The target is a bacterial NIF system FeS cluster assembly NifU N-terminal domain-containing protein.

Target sequence: MDETRIALLRSMGYSEKAIELISRNANLGEIENPTVTSKHSGTCGDVMILYLTLENGIVKDAKYQYVGCAGLQSTGAGLVEMIKGQPLAKIEHITAADIINYLESIPAAKYECAKIAQNALHKALENYREKVSG

Starting binder sequence: MKTKKELIEIALEILKFQMDFAKYFMRKFDDDDELKEVLRRKYERVRKLYLSIKKKGSASDKTLAYVLDQAPGNYEYYLQ

Structure prediction before any mutation:
Amino acid sequence: MDETRIALLRSMGYSEKAIELISRNANLGEIENPTVTSKHSGTCGDVMILYLTLENGIVKDAKYQYVGCAGLQSTGAGLVEMIKGQPLAKIEHITAADIINYLESIPAAKYECAKIAQNALHKALENYREKVSG
Amino acid sequence: MKTKKELIEIALEILKFQMDFAKYFMRKFDDDDELKEVLRRKYERVRKLYLSIKKKGSASDKTLAYVLDQAPGNYEYYLQ
């Protein structure tokens, strides 16, 4: 990642942990034939797409794609870090605050990005429950 | 250290990428009219900013910071 962008993100209040996830495009991508996909959008045209592969109630793999800013990228990457390998019961209560705490710091103006990530997760879990009950 | 001219060139690339990716997702989710409209509005806002910067050959420091914050985790990933 460009040095000028790193300095900007640091000055805005992104933690080194958030910047590291952004710099390596952590967890960015799609999954071919996922168990569930969810999509959630914000009012400013930000979009997150979450892909989950689930086996026996465990998140075997997870990826995200997005259209938006570094706040959305860092919260999507962080969310996937938190959920990959975990049972659904452990992750169904993850909140935007939990995502921000995992990242240590993002700018306050980007807290809505964490809410988009939270809602993308909750929508994915809702989609899964509907899939397995139907 | 980047010059302002170099930052403007980077900003234009970022904005062009965002336009291309909005279109990519509109095609990918062509059965989702609500999402497509969100993405179309994003595309138009970005296009207006892109054309404005390109026409002027300049941008304020505030505009450059905004665009650099909008950059492109998926840019490098999806351009192979």

All structures and binding effects here are computed predictions, and none has been measured.

## Design 1

The starting binder is the first incumbent. Its Phe21 grazes the target's Tyr66, while its Glu76 and Tyr78 make no lasting contact. Would Phe21Tyr + Glu76Lys + Tyr78Trp be a gain or a loss for binding?

Prediction: Neither, so the incumbent stays. Trp78 reaches the target's Asp2 and Arg5, but Tyr21 only brushes the target and Lys76 stays clear. The added packing brings no evident net benefit.

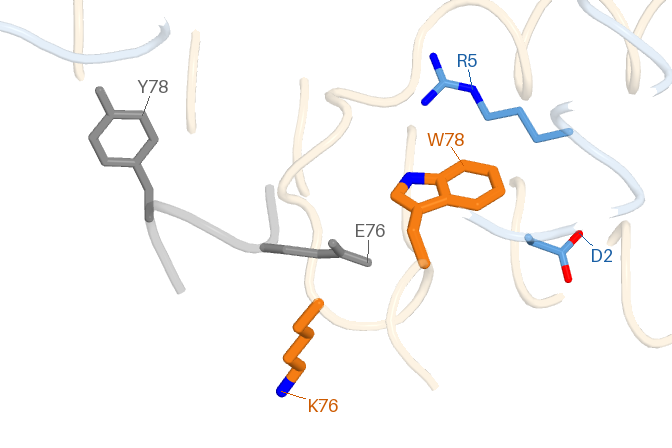
Tyr78Trp and Glu76Lys near the target's Asp2 and Arg5, with the old binder overlaid on the new pose, old side chains gray, new ones orange and target residues blue. Throughout, dashed lines are the polar contacts of just the one model drawn; the text counts only contacts that most of the models share.

## Design 2

The binder's Glu34, in helix 2, has no stable contact with the target. What is the expected affinity change for Glu34Asp?

Prediction: None to speak of, and the incumbent remains. Asp34 also sits off the interface, where a shorter side chain of the same charge probably matters little.

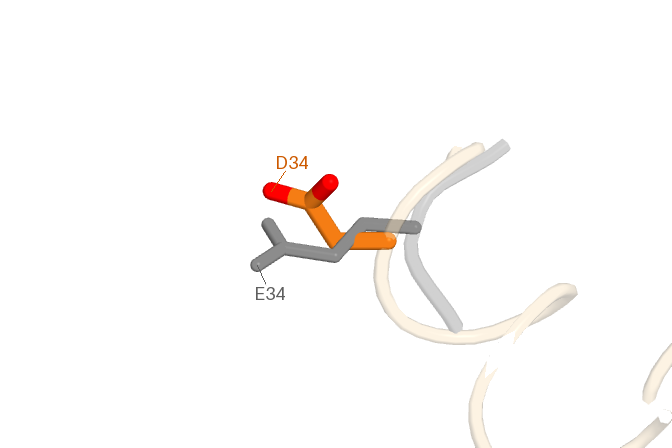
Glu34Asp, with no target residue close enough to draw.

## Design 3

Lys28, in the binder's helix 1, forms a salt bridge with the target's Glu30. Would Lys28Glu be expected to raise or lower binding?

Prediction: Lower it, most likely. Glu28 finds no partner. The charge reversal removes the bridge and probably adds repulsion between two acids.

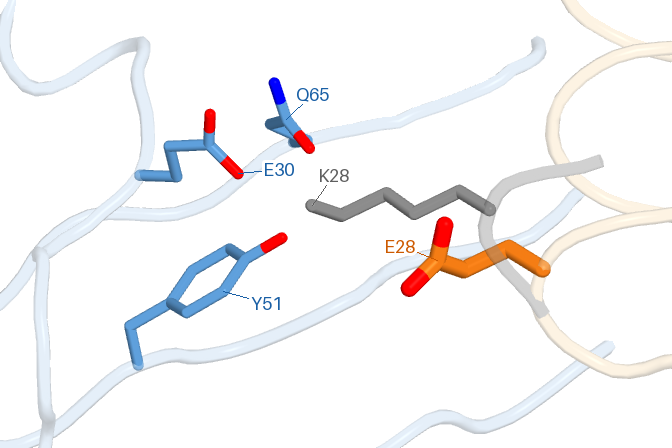
Lys28Glu with the target's Glu30, Tyr51 and Gln65.

## Design 4

In the binder's helix 2, Leu35 and Leu39 rest on the target's Val47, and Arg45 hydrogen-bonds to the backbone of the target's Cys44. Any binding penalty from Leu35Ser + Leu39Met + Arg45Pro?

Prediction: Yes, a large one. Met39 packs against the target's Val47 and Val67, but Ser35 leaves that Val47 to hydrogen-bond with the target's Lys39, and Pro45 loses contact. Reduced nonpolar cover, the missing arginine bond and a helix-disrupting proline could all contribute.

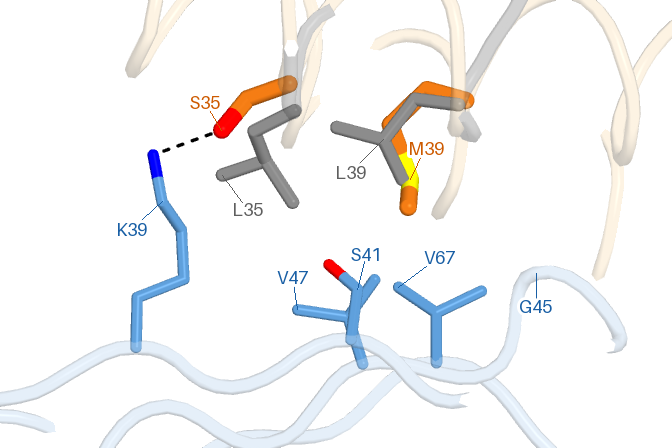
Leu35Ser and Leu39Met with the target's Lys39, Ser41, Gly45, Val47 and Val67.

## Design 5

The binder's Phe21 lightly touches the target's Tyr66, and its Gln70 lies against the target's Cys69. Its Lys42 pairs with the target's Asp46 and packs on the target's Val67. Does Phe21Gln + Lys42Arg + Gln70Ser bring stronger binding?

Prediction: Yes, and this becomes the incumbent. Gln21 hydrogen-bonds to the target's Tyr66 backbone and rests on its Val67. Arg42 keeps the lysine's contacts and adds a bond to the target's Gly45 backbone, while Ser70 only skims the surface. Satisfying exposed backbone groups may explain the gain, though no single replacement can be credited.

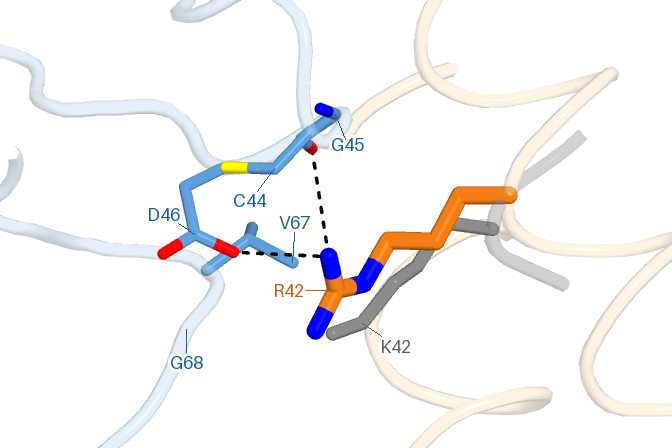
Lys42Arg with the target's Cys44, Gly45, Asp46, Val67 and Gly68.

## Design 6

The binder's Gln21 now grips the target's Tyr66 and Val67. Its Lys2 grazes the target's Asp2 and Thr4, and its Leu39 grazes the target's Val47 and Val67. Does Lys2Gln + Gln21Arg + Leu39Phe help or hurt?

Prediction: It hurts a great deal. Gln2 remains marginal, Arg21 keeps the backbone bond without the packing, and Phe39 presses on both valines. The binder's Gly73 and Asn74 lose some contacts, so the bulkier side chains may shift the fit.

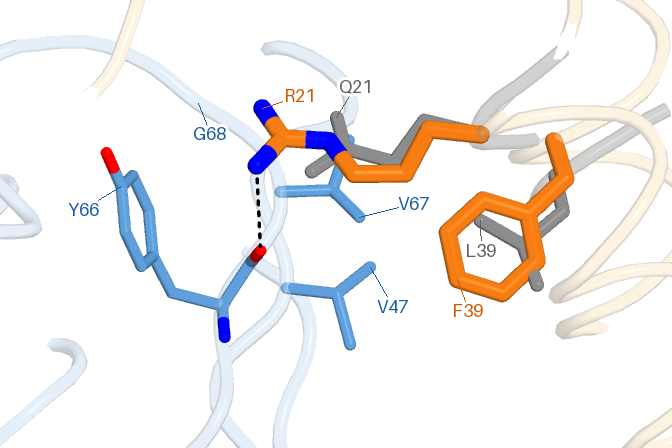
Gln21Arg and Leu39Phe with the target's Val47, Tyr66, Val67 and Gly68.

## Design 7

The incumbent's Leu35 lies against the target's Lys39 and Val47. Would Leu35Val be a gain or a loss?

Prediction: A loss. Val35 still meets the target's Lys39 but no longer its Val47. Valine is probably too short to span both, and it favors helices less than leucine does.

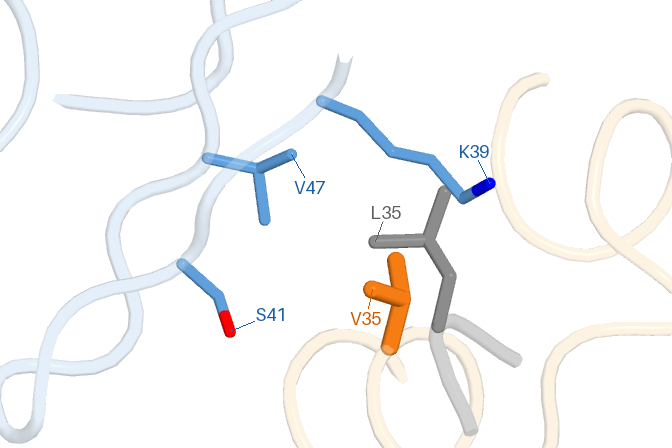
Leu35Val with the target's Lys39, Ser41 and Val47.

## Design 8

The binder's Lys2 skims the target's Asp2 and Thr4, its Leu35 covers the target's Lys39 and Val47, and its Leu68 backbone hydrogen-bonds to the target's Arg5. What affinity change is expected for Lys2Gln + Leu35Lys + Leu68Ile?

Prediction: A large decrease. Gln2 bonds to the target's Thr4, and Ile68 trades the backbone bond for packing on the target's Leu8. Lys35 abandons the target's Val47 and lies along its Lys39, His40 and Ser41. Placing lysine beside lysine may be part of the cost.

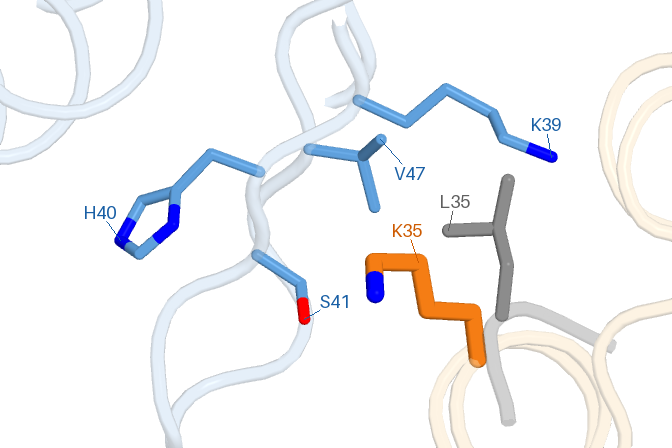
Leu35Lys with the target's Lys39, His40, Ser41 and Val47.

## Design 9

In the incumbent, Glu76 of helix 4 packs against the target's Asp2 and hydrogen-bonds to its backbone, although both are negative. Should Glu76Lys raise or lower binding?

Prediction: Lower it, most likely. Lys76 leaves the target without forming a salt bridge. The lost contacts seem to outweigh any relief from repulsion. In design 1, where this replacement was part of a neutral set, Glu76 had no such contacts to lose.

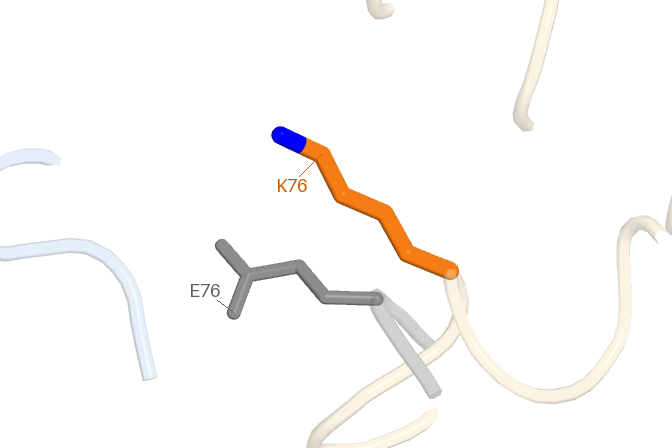
Glu76Lys, with the old binder overlaid on the new pose and no target residue near enough to draw.

## Design 10

Ile10, in the binder's helix 1, makes no lasting contact with the target. Any binding penalty from Ile10Leu?

Prediction: None; it's a bonus, and this is the new incumbent. Leu10 also stays off the target, so contacts do not explain the gain. Leucine may suit the helix or the binder's internal packing better.

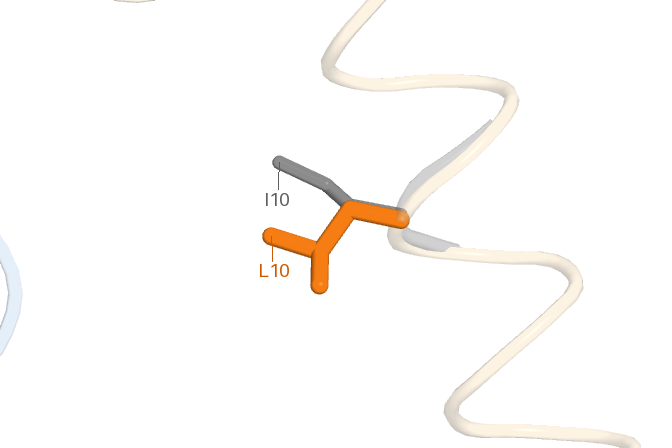
Ile10Leu, with no target residue within drawing range.

## Design 11

Leu68, in the binder's helix 3, hydrogen-bonds through its backbone to the target's Arg5. Does Leu68Ile alone bring stronger binding?

Prediction: No, binding weakens. Ile68 only brushes the target's Arg5 and Leu8, and the binder's Tyr75 and Glu76 lose contacts. The backbone bond disappears, as in design 8, perhaps because branching close to the main chain disturbs its position.

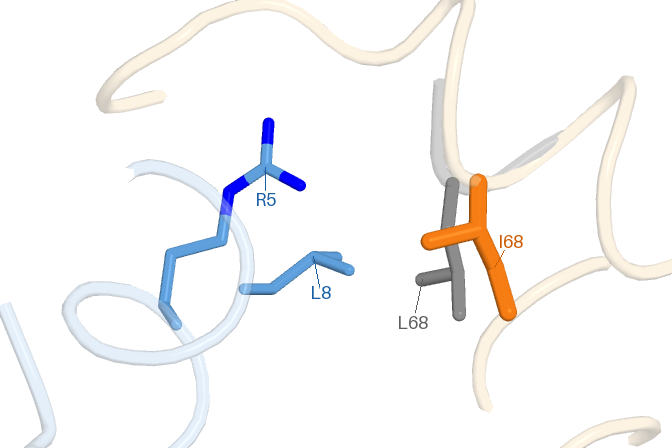
Leu68Ile with the target's Arg5 and Leu8.

## Design 12

The binder's Lys2 grazes the target's Asp2, and its Arg42 engages the target's Gly45, Asp46 and Val67. Its loop residue Asn74 nestles against the target's Met1, Ile22 and Asn25, hydrogen-bonding to the target's Ile22, Ser23, Asn25 and Gln73. Does Lys2Met + Arg42Phe + Asn74Asp help or hurt?

Prediction: It hurts severely. Met2 rests on the target's Thr4, Phe42 retains only the target's Val67, and Asp74 keeps just a backbone bond to the target's Asn25. Dismantling two polar networks is the likely cause.

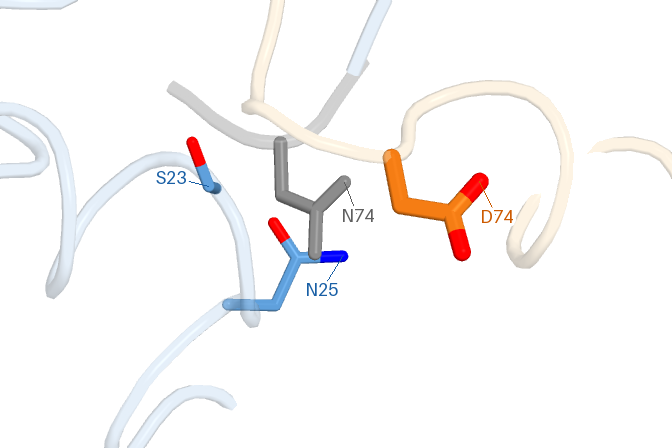
Asn74Asp near the target's Ser23 and Asn25, with the old binder overlaid on the new pose.

## Design 13

The binder's Gln21 holds the target's Tyr66 and Val67. Its Ala71 lightly touches the target's Arg5 and residues 68 to 70, and its Tyr75 lies on the target's Arg5. Would Gln21Phe + Ala71Ile + Tyr75Trp be a gain or a loss?

Prediction: A large loss. Phe21 cannot make glutamine's hydrogen bond, and Trp75 loses contact. Ile71 packs on and backbone-bonds to the target's Arg5, but the binder's Pro72 and Gly73 give up their bonds to it. Extra bulk may displace this loop, though the three effects cannot be separated.

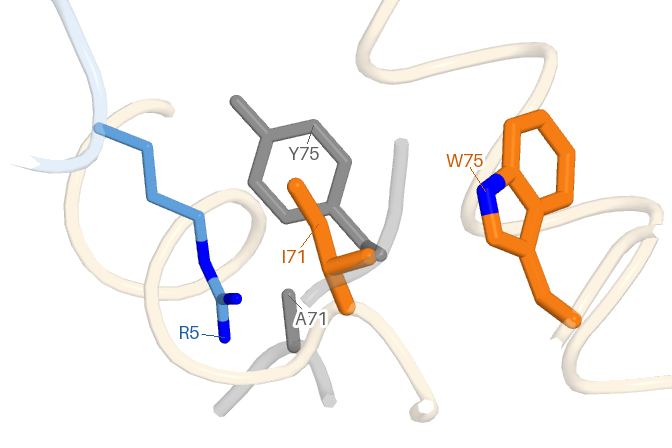
Ala71Ile and Tyr75Trp with the target's Arg5.

## Design 14

With Leu10 in place, the binder's Leu35 still spans the target's Lys39 and Val47. What is the expected affinity change for Leu35Val in this setting?

Prediction: A large decrease. As in design 7, Val35 misses the target's Val47. The binder's Leu39 picks up that contact, apparently without compensating. The contacts do not clearly explain why the cost is greater here.

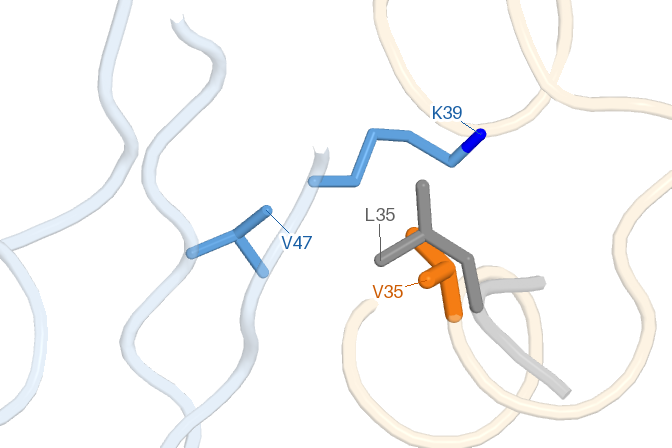
Leu35Val with the target's Lys39 and Val47.

## Design 15

Phe25, in the binder's helix 1, sits on the target's strand residues Ile49, Gln65 and Val67. Would Phe25Tyr be expected to raise or lower binding?

Prediction: Lower it, most likely. Tyr25 keeps the packing and adds a hydrogen bond to the target's Gln65, so contacts alone do not account for the drop. Stripping water from the hydroxyl on this largely nonpolar patch may cost more than the bond returns.

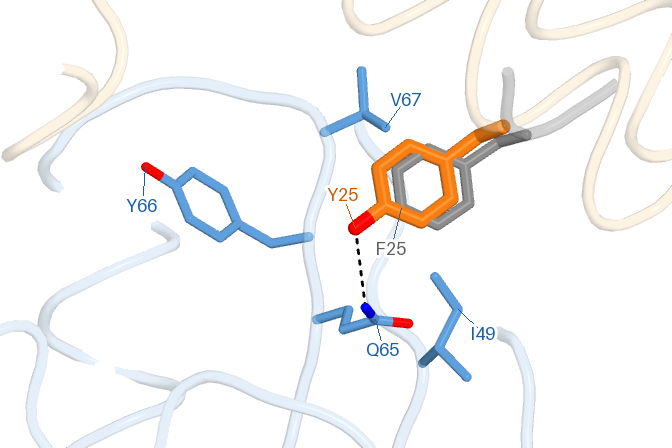
Phe25Tyr with the target's Ile49, Gln65, Tyr66 and Val67.

## Design 16

The binder's Asn74 touches the target's Met1, Ile22, Ser23, Asn25 and Gln73, and its side chain bonds to the backbone of the target's Ile22 and Ser23. Any binding penalty from Asn74Asp alone?

Prediction: Yes, a large one. Asp74 merely grazes the target's Asn25 and Gln73. Aspartate resembles asparagine in shape but cannot donate hydrogen bonds from its side chain, and its charge probably sits poorly beside backbone carbonyls.

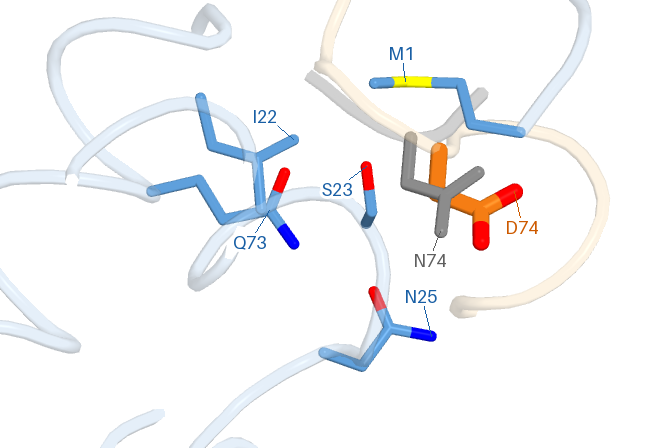
Asn74Asp with the target's Met1, Ile22, Ser23, Asn25 and Gln73.

## What the predictions favor

The best binder is design 10, carrying Ile10Leu + Phe21Gln + Lys42Arg + Gln70Ser. It is predicted to bind far better than the starting design, with a confidently modelled interface.

Final binder sequence: MKTKKELIELALEILKFQMDQAKYFMRKFDDDDELKEVLRRRYERVRKLYLSIKKKGSASDKTLAYVLDSAPGNYEYYLQ

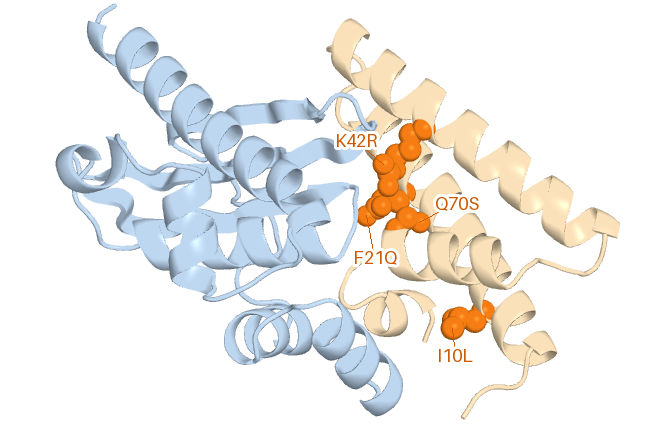
The final complex, with the target pale blue, the binder pale orange and side chains that differ from the start as orange spheres.

On the target's strands, the predictions favor nonpolar cover for Val47, Ile49 and Val67, with phenylalanine at binder position 25 and leucine at 35. Around that patch, the binder's Lys28 and Asp32 complement the charges of the target's Glu30 and Lys39. The binder's Gln21, Arg42 and Arg45 bond to target backbone, and Arg42 also pairs with the target's Asp46, although these three were never tested singly.

At the other patch, the predictions favor a neutral hydrogen-bond donor, asparagine, at binder position 74. They also favor keeping the binder's Glu76 against the target's Asp2, and the backbone of its Leu68, Pro72 and Gly73 within reach of the target's Arg5. Away from the interface, leucine is preferred to isoleucine at binder position 10.

The binder changes to avoid are an acid at 28 or 74, lysine at 76, a hydroxyl on the ring at 25, valine at 35 and isoleucine at 68.